# Recognition of a mixed surface: a nanobody against AcpK

A surface that mixes hydrocarbon with charge poses a double problem. A binder must shield the nonpolar side chains from water without burying their charged neighbours unpaired. Such a site was the subject here, on the bacterial polyketide biosynthesis acyl-carrier-protein AcpK, where methionines and branched aliphatic residues lay among glutamates, a serine and an arginine.

Target sequence: MKREEILPLIHEAIVEVLPELDGHDFQETDSLDALGANSMDRAEIVMIVLEAMNLEIPLVDTFGPQNLGELARHLADKTAVAR

Starting nanobody: EVQLVESGGGLVQPGGSLRLSCTASGMTNGILSMGWYRQAPGNQRELAATIDWEGITNYADSVKGRFTISRDKNTVYLQMNSLKPEDTAVYYCHLELLLGRGQTADYWGQGTQVTVSS

Here is the predicted structure of the unmutated complex.
Amino acid sequence: MKREEILPLIHEAIVEVLPELDGHDFQETDSLDALGANSMDRAEIVMIVLEAMNLEIPLVDTFGPQNLGELARHLADKTAVAR
Amino acid sequence: EVQLVESGGGLVQPGGSLRLSCTASGMTNGILSMGWYRQAPGNQRELAATIDWEGITNYADSVKGRFTISRDKNTVYLQMNSLKPEDTAVYYCHLELLLGRGQTADYWGQGTQVTVSS
Repeated sequence: MKREEILPLIHEAIVEVLPELDGHDFQETDSLDALGANSMDRAEIVMIVLEAMNLEIPLVDTFGPQNLGELARHLADKTAVAR
Repeated sequence: EVQLVESGGGLVQPGGSLRLSCTASGMTNGILSMGWYRQAPGNQRELAATIDWEGITNYADSVKGRFTISRDKNTVYLQMNSLKPEDTAVYYCHLELLLGRGQTADYWGQGTQVTVSS
């Protein structure tokens, strides 16, 4: 699954967890923290994206990205190595 | 289902050290946090140390500077230095699992005794 396909999934998950951001113009440089996601919100957002991607990896393996673009790239790399 | 396996407890003299470990197995993809709570006789179970999936730690004031929590995938470690008699308790591994959409579940280990005595 490519980075470009994952970004919309991330945006949809953010709005699902933080509905006040519906219609927000997300940038790849945005961070979940700066958008107002607390620790639980960030975990829920990532889990929603993983479910939509049908990607079965632990939350801890998703940590590291500092922004939405990096998160999308990180998850895309994980789909390339599912062995 | 999730299983927790604890080890590392025992008897030490004041000023000694112990290292606890706890490994989670089973459906562990949604681990939000792992850590240790402790319970001395006649007391309520209280937080000692936790670490979440983002690496953020939380320590009880009574253990700050002496205890260090760390995580390696689904295993959490608690390094306990400069132990005092008041650290004597049963230490329970705790895991918080995200089930989805704001729902979580808590899992507890069987407990490991730590005794700090002369």

The structures and outcomes described here were computed from models of the interface, and none was measured. Residues are numbered sequentially along each chain, without an antibody numbering scheme. Every substitution was made in the binder and judged against the template, the best design up to that point.

In the starting model, the binder's CDR1 lay along the target's I57, P58 and L59 and reached its M40. CDR2 met target S39, R42 and F63, while CDR3 touched target E16, M40, A43, E44 and M47.

## Trial 1: L to R at position 32, R to Y at 101, G to R at 102

After these substitutions, the binder showed a predicted loss in affinity relative to the template. In CDR1, R32 kept leucine's contact with target M40, reached A43 and formed a salt bridge with E44. In CDR3, Y101 exchanged a salt bridge to target E16 for packing against E16, V17 and I48, while position 102 lost its backbone hydrogen bond to E44. The new contacts apparently did not repay the losses.

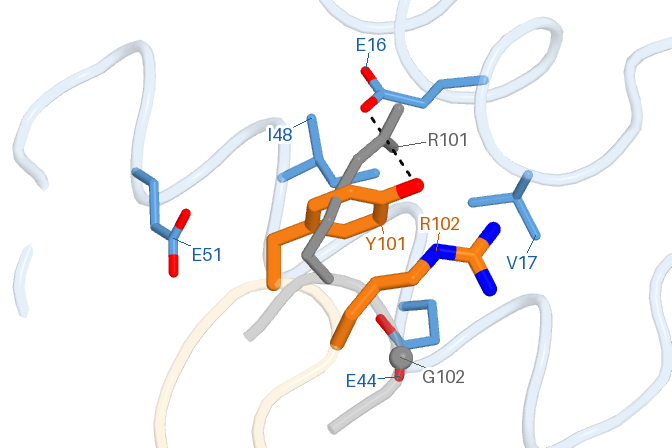
R to Y at 101 and G to R at 102 near target E16, V17, E44 and I48, with the old binder laid onto the new pose, old side chains gray, new ones orange and target residues blue. Only one of the repeated predictions is pictured each time, with dashes for its possible hydrogen bonds; some don't hold up in repeat predictions, and the text doesn't count them.

## Trial 2: L to F at position 32

The sequence containing F32 was predicted to bind the target far more loosely. Leucine had rested against target M40, but with phenylalanine no reliable complex emerged. The rigid ring may have been too large for the space.

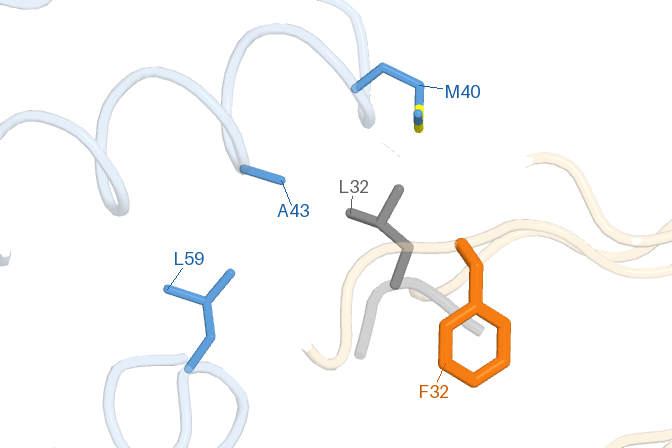
L to F at 32, with target M40, A43 and L59.

## Trial 3: L to F at position 98, R to H at 101, G to S at 102

The modelled complex with this CDR3 variant held less tightly than the template. F98 kept target M47 but traded A43 for M40 and E44. S102 preserved the backbone hydrogen bond to target E44 and added another, whereas the shorter, largely neutral H101 gave up the salt bridge to E16. Binder E54 also lost its hydrogen bond to target S39, so several losses could have contributed.

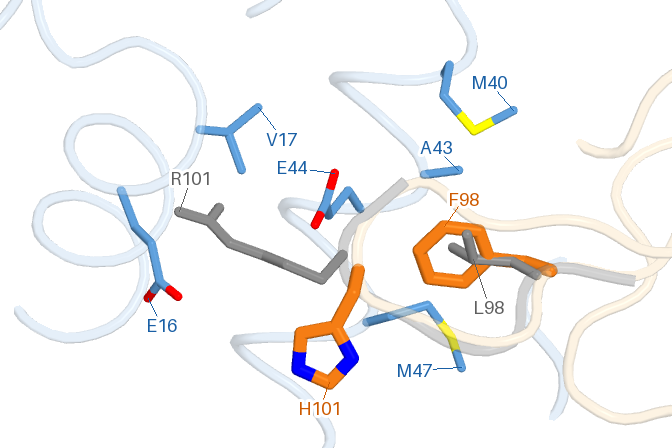
L to F at 98 and R to H at 101, with target E16, M40, A43, E44 and M47.

## Trial 4: N to L at position 29, L to F at 32, D to E at 52

Applied together, these substitutions yielded a far looser predicted binder, with no dependable pose. Binder N29 had packed against target I57 and P58 and bonded backbone to backbone with L59, while D52 in CDR2 had only grazed target S39. Since F32 alone had been similarly damaging, little could be inferred about the other changes.

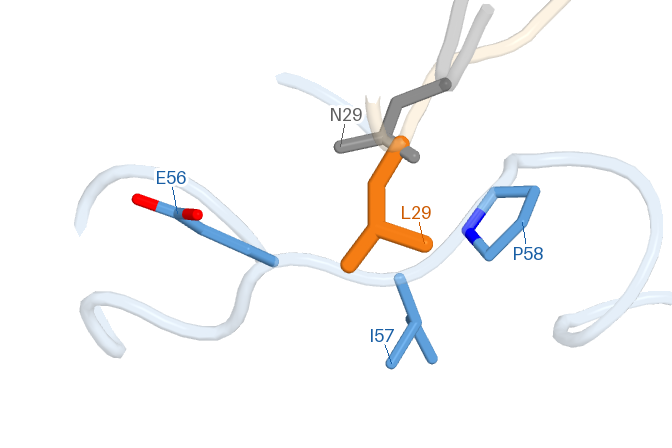
N to L at 29 near target E56, I57 and P58, with the variant laid onto the earlier pose.

## Trial 5: G to L at position 30

With leucine at position 30, the binder showed a large loss in computed affinity. The CDR1 glycine had made only glancing contact with target M47 and L59. Leucine might seem a natural partner for them, yet the variant could not be placed with confidence, leaving no contacts to explain the result.

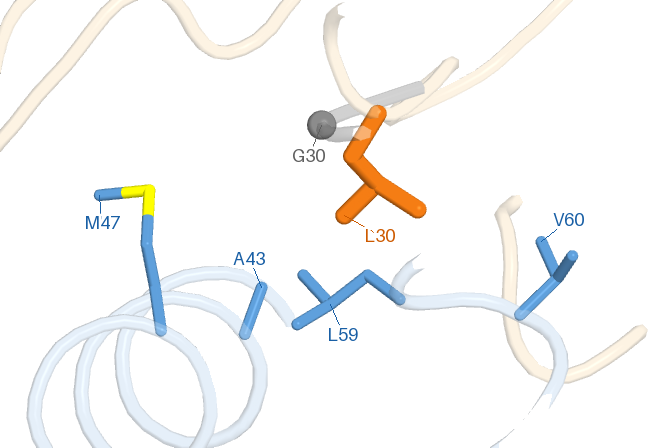
G to L at 30, with target A43, M47, L59 and V60.

## Trial 6: L to V at position 32

The sequence containing V32 was predicted to bind more tightly, and it became the template. Where leucine had packed against target M40, valine merely brushed M40, A43 and L59, but binder W53 gained contact with target F63. The smaller side chain perhaps let its neighbours settle closer, a reading consistent with the poor showing of phenylalanine.

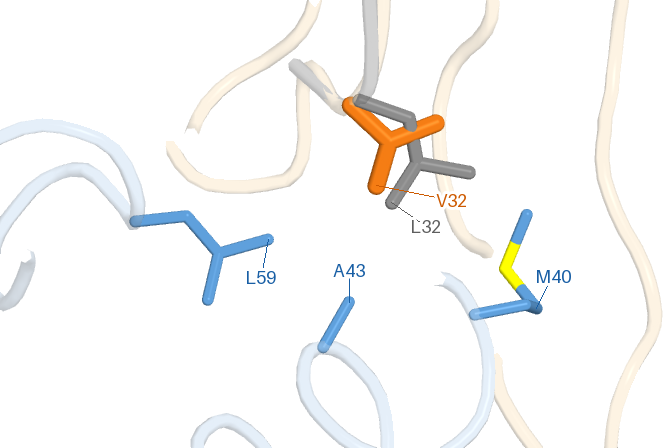
L to V at 32, with target M40, A43 and L59.

## Trial 7: G to S at position 30, D to S at 52, R to K at 101

The complex with this variant was predicted to be far weaker than the template's, and its geometry was uncertain. All the replaced residues had touched the target only lightly, including R101, which in the new template merely skimmed target E44. The old contacts therefore did not account for the loss.

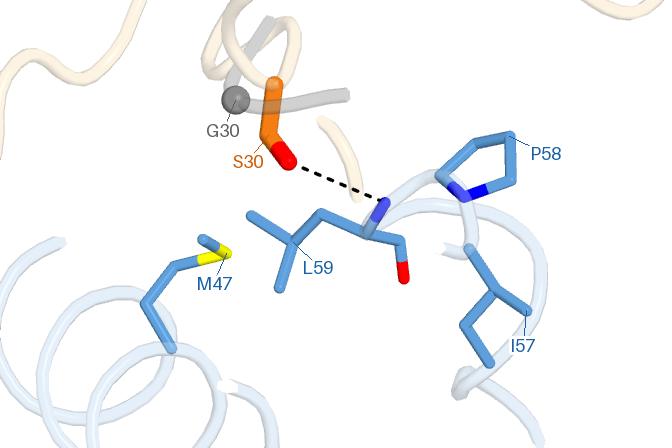
G to S at 30, with target M47, I57, P58 and L59.

## Trial 8: G to K at position 30, E to R at 54, G to L at 102

These substitutions yielded a looser predicted binder that adopted a different pose. Binder E54 had hydrogen-bonded to target S39, paired with R42 and packed against F63. R54 instead lay against target L50, E51 and L55, bonding to the backbone of L55 and I57. K30 met target M47, and L102 left E44 for A43, L59, V60 and F63. Reversing the charge opposite target R42 plausibly encouraged the move.

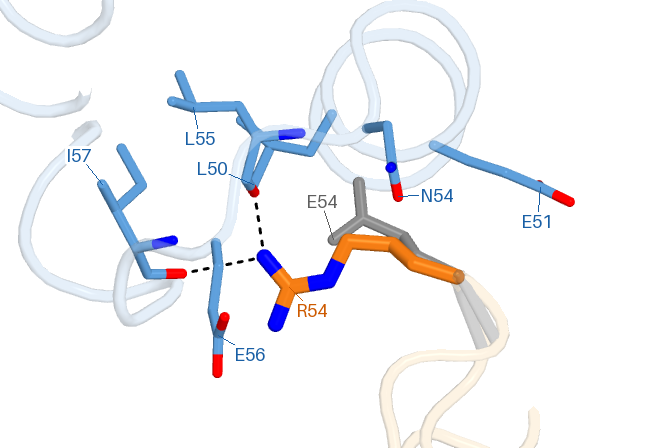
E to R at 54 near target L50, E51, L55 and I57, with the old binder laid onto the new pose.

## Trial 9: G to L at position 30, alongside V32

After this substitution, the binder again showed a large predicted loss in affinity. Glycine's light contact with target M47 and L59 gave way to no credible pose. Shrinking nearby position 32 had evidently not made leucine acceptable.

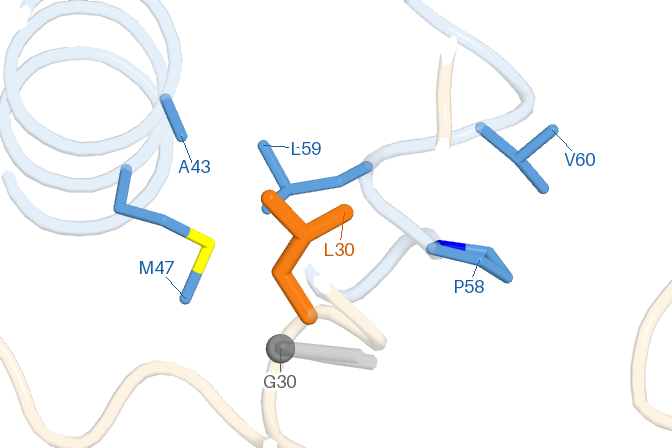
G to L at 30 near target M47, L59 and V60, with the variant laid onto the earlier pose.

## Trial 10: V to I at position 32, E to S at 54, G to S at 102

The sequence containing I32, S54 and S102 bound far more loosely in the prediction. I32 packed against target M40 and S102 added a hydrogen bond to target E44, but binder W53 lost target F63. Short, uncharged S54 still touched F63 while surrendering both S39 and the salt bridge to R42. That polar loss was a likely cause, though it was not isolated.

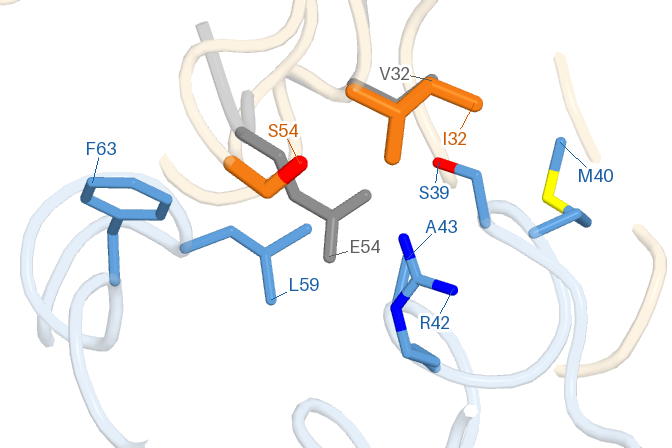
E to S at 54 and V to I at 32, with target S39, M40, R42 and F63.

## Trial 11: E to A at position 54, E to S at 96, L to R at 98

The modelled complex with this variant was far weaker than the template's and had no trustworthy arrangement. Alanine could not reproduce the polar bonds of binder E54, and R98 put a charge where leucine had covered target A43, E44 and M47. Either could have mattered more than replacing E96 in CDR3, which had scarcely reached target M40.

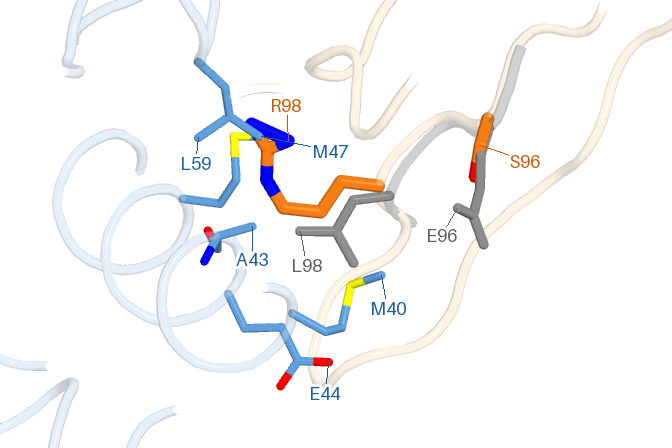
L to R at 98 and E to S at 96 near target M40, A43, E44 and M47, with the variant laid onto the earlier pose.

## Trial 12: G to P at position 30

Proline at position 30 yielded a far looser predicted binder. It packed against target M47 and L59 more fully than glycine had, and binder D52 and W53 gained hydrogen bonds to target S39. However, neighbouring N29 lost target I57, P58 and its backbone bond to L59. Proline's constrained backbone probably pulled CDR1 away from that anchorage.

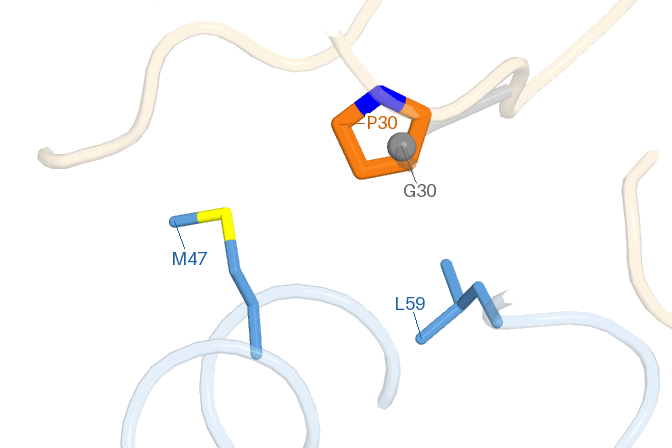
G to P at 30, with target M47 and L59.

## Trial 13: G to N at position 30, L to F at 98, T to I at 104

After these substitutions, the binder showed a large drop in expected affinity. N30 packed against target M47, F98 again exchanged target A43 for M40, and I104 in CDR3 touched M40 as threonine had. These modest changes in contact did not explain so large a loss.

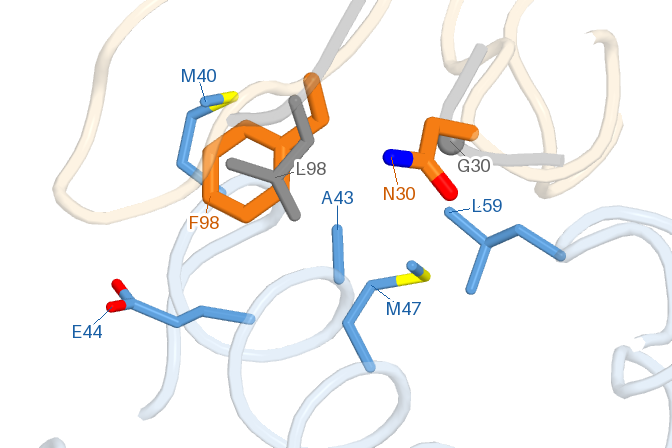
L to F at 98 and G to N at 30, with target M40, A43, E44, M47 and L59.

## Trial 14: G to R at position 102

The sequence containing R102 was predicted to bind about as tightly as the template, which was retained. Arginine made the same backbone hydrogen bond to target E44 as glycine, without forming a salt bridge. A main-chain contact could explain why such different residues served equally well.

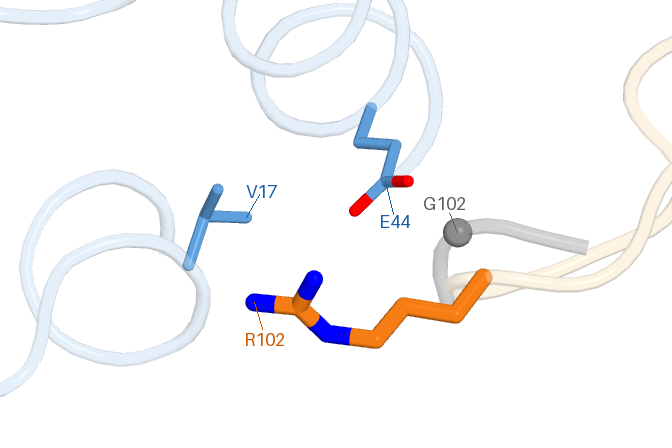
G to R at 102, with target V17 and E44.

## Trial 15: N to D at position 29, E to Y at 96, L to I at 98

The modelled complex with this variant held about as tightly as the template, so the substitutions were not kept. D29, similar in shape to asparagine, preserved the contacts with target I57, P58 and L59. Y96 and I98 gained packing on target M40 as binder T104 lost it. Binder D52 bonded to target S39 and R101 leaned on target E16 and I48, yet these additions brought no clear net benefit.

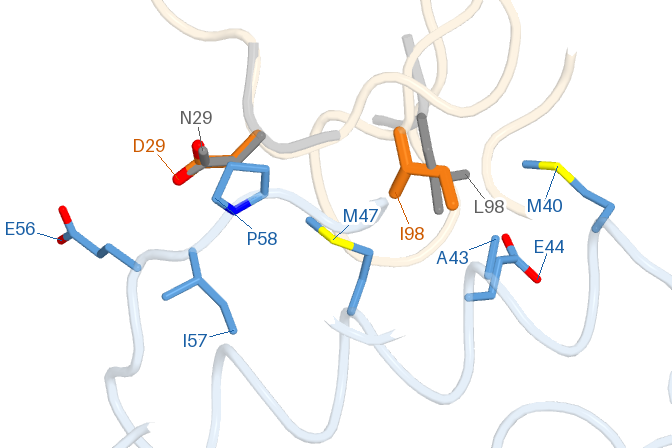
N to D at 29 and L to I at 98, with target M40, A43, M47, I57 and P58.

## Trial 16: T to V at position 28, I to M at 31, D to N at 52

Together these substitutions yielded a tighter predicted binder, which became the template. Position 28 in CDR1 made no persistent target contact before or after. M31 packed against target V60, whereas isoleucine had only brushed L59. N52 turned a marginal contact with target S39 into a hydrogen bond, binder W53 bonded to that serine's backbone, and V32 settled against target M40. A neutral amide may have suited this partly enclosed spot better than a carboxylate, but the credit could not be divided.

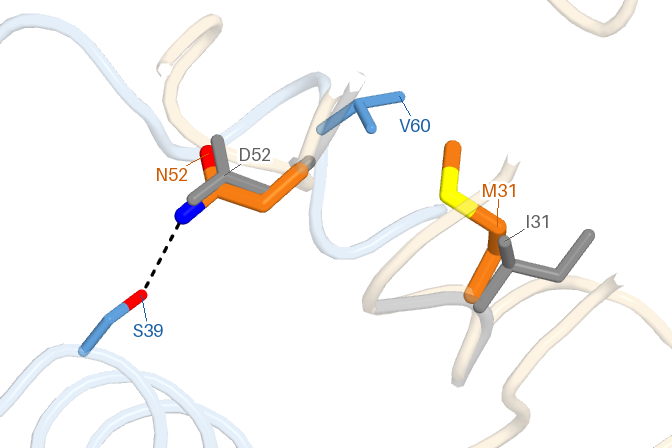
I to M at 31 and D to N at 52, with target S39 and V60.

## Trial 17: G to Y at position 30, R to I at 101, G to R at 102

After these substitutions, the binder showed a predicted gain in affinity, and all were kept. Y30 extended over target M47 and E51, although M31 lost target V60. I101 exchanged the backbone bond that R101 had by then made to target E44 for packing against E16, V17 and I48. R102 retained glycine's backbone bond to E44.

Since R102 alone had been neutral on an earlier template, the new packing at 30 or 101 was the likelier source of the gain. The contacts did not reveal why tyrosine was accommodated at 30 when other replacements had appeared only in weaker designs.

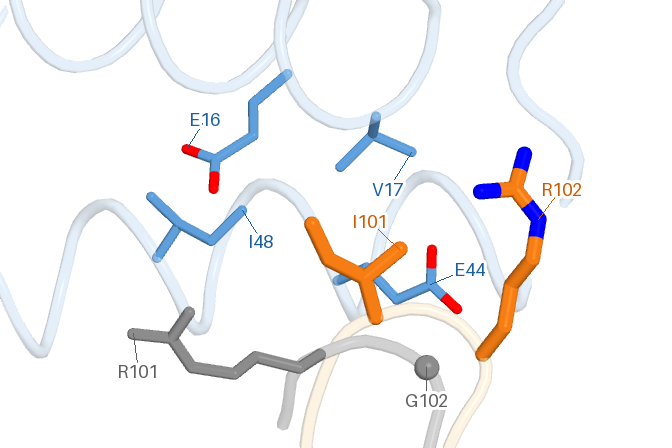
R to I at 101 and G to R at 102, with target E16, V17, E44 and I48.

## What the target wants from a binder

The best design overall came from trial 17, carrying V28, Y30, M31, V32, N52, I101 and R102. Its interface was modelled with confidence, and its predicted binding was far stronger than that of the starting nanobody.

Final sequence: EVQLVESGGGLVQPGGSLRLSCTASGMVNYMVSMGWYRQAPGNQRELAATINWEGITNYADSVKGRFTISRDKNTVYLQMNSLKPEDTAVYYCHLELLLGIRQTADYWGQGTQVTVSS

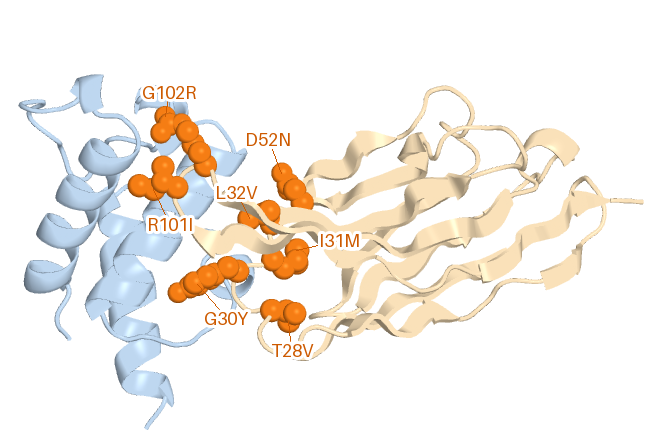
The whole final complex, with the target pale blue, the binder pale orange and side chains that differ from the start as orange spheres.

The predictions favored a polar anchor in CDR2, with binder E54 paired to target R42, and N52, W53 and E54 all hydrogen-bonded to target S39. The ring of W53, never varied, covered target R42, A43 and L59. In CDR1 they favored asparagine, or perhaps aspartate, at 29, holding its backbone against target L59, and a compact valine at 32 beside target M40.

Around this core, they favored aliphatic side chains, leucine or possibly isoleucine at 98 over target A43 and M47, and isoleucine at 101 against target V17 and I48. Tyrosine at 30 over target M47 shared in that last gain, though neither it nor I101 was tested alone. Position 102 accepted glycine or arginine with its backbone bonded to target E44.

The predictions weighed most clearly against phenylalanine at 32 and leucine or proline at 30. Every variant that replaced E54, or put phenylalanine or arginine at 98, also fared worse, though always alongside other substitutions. Added contacts were no guarantee of better predicted binding, and the designs that improved all kept the anchors at 29 and 54 intact.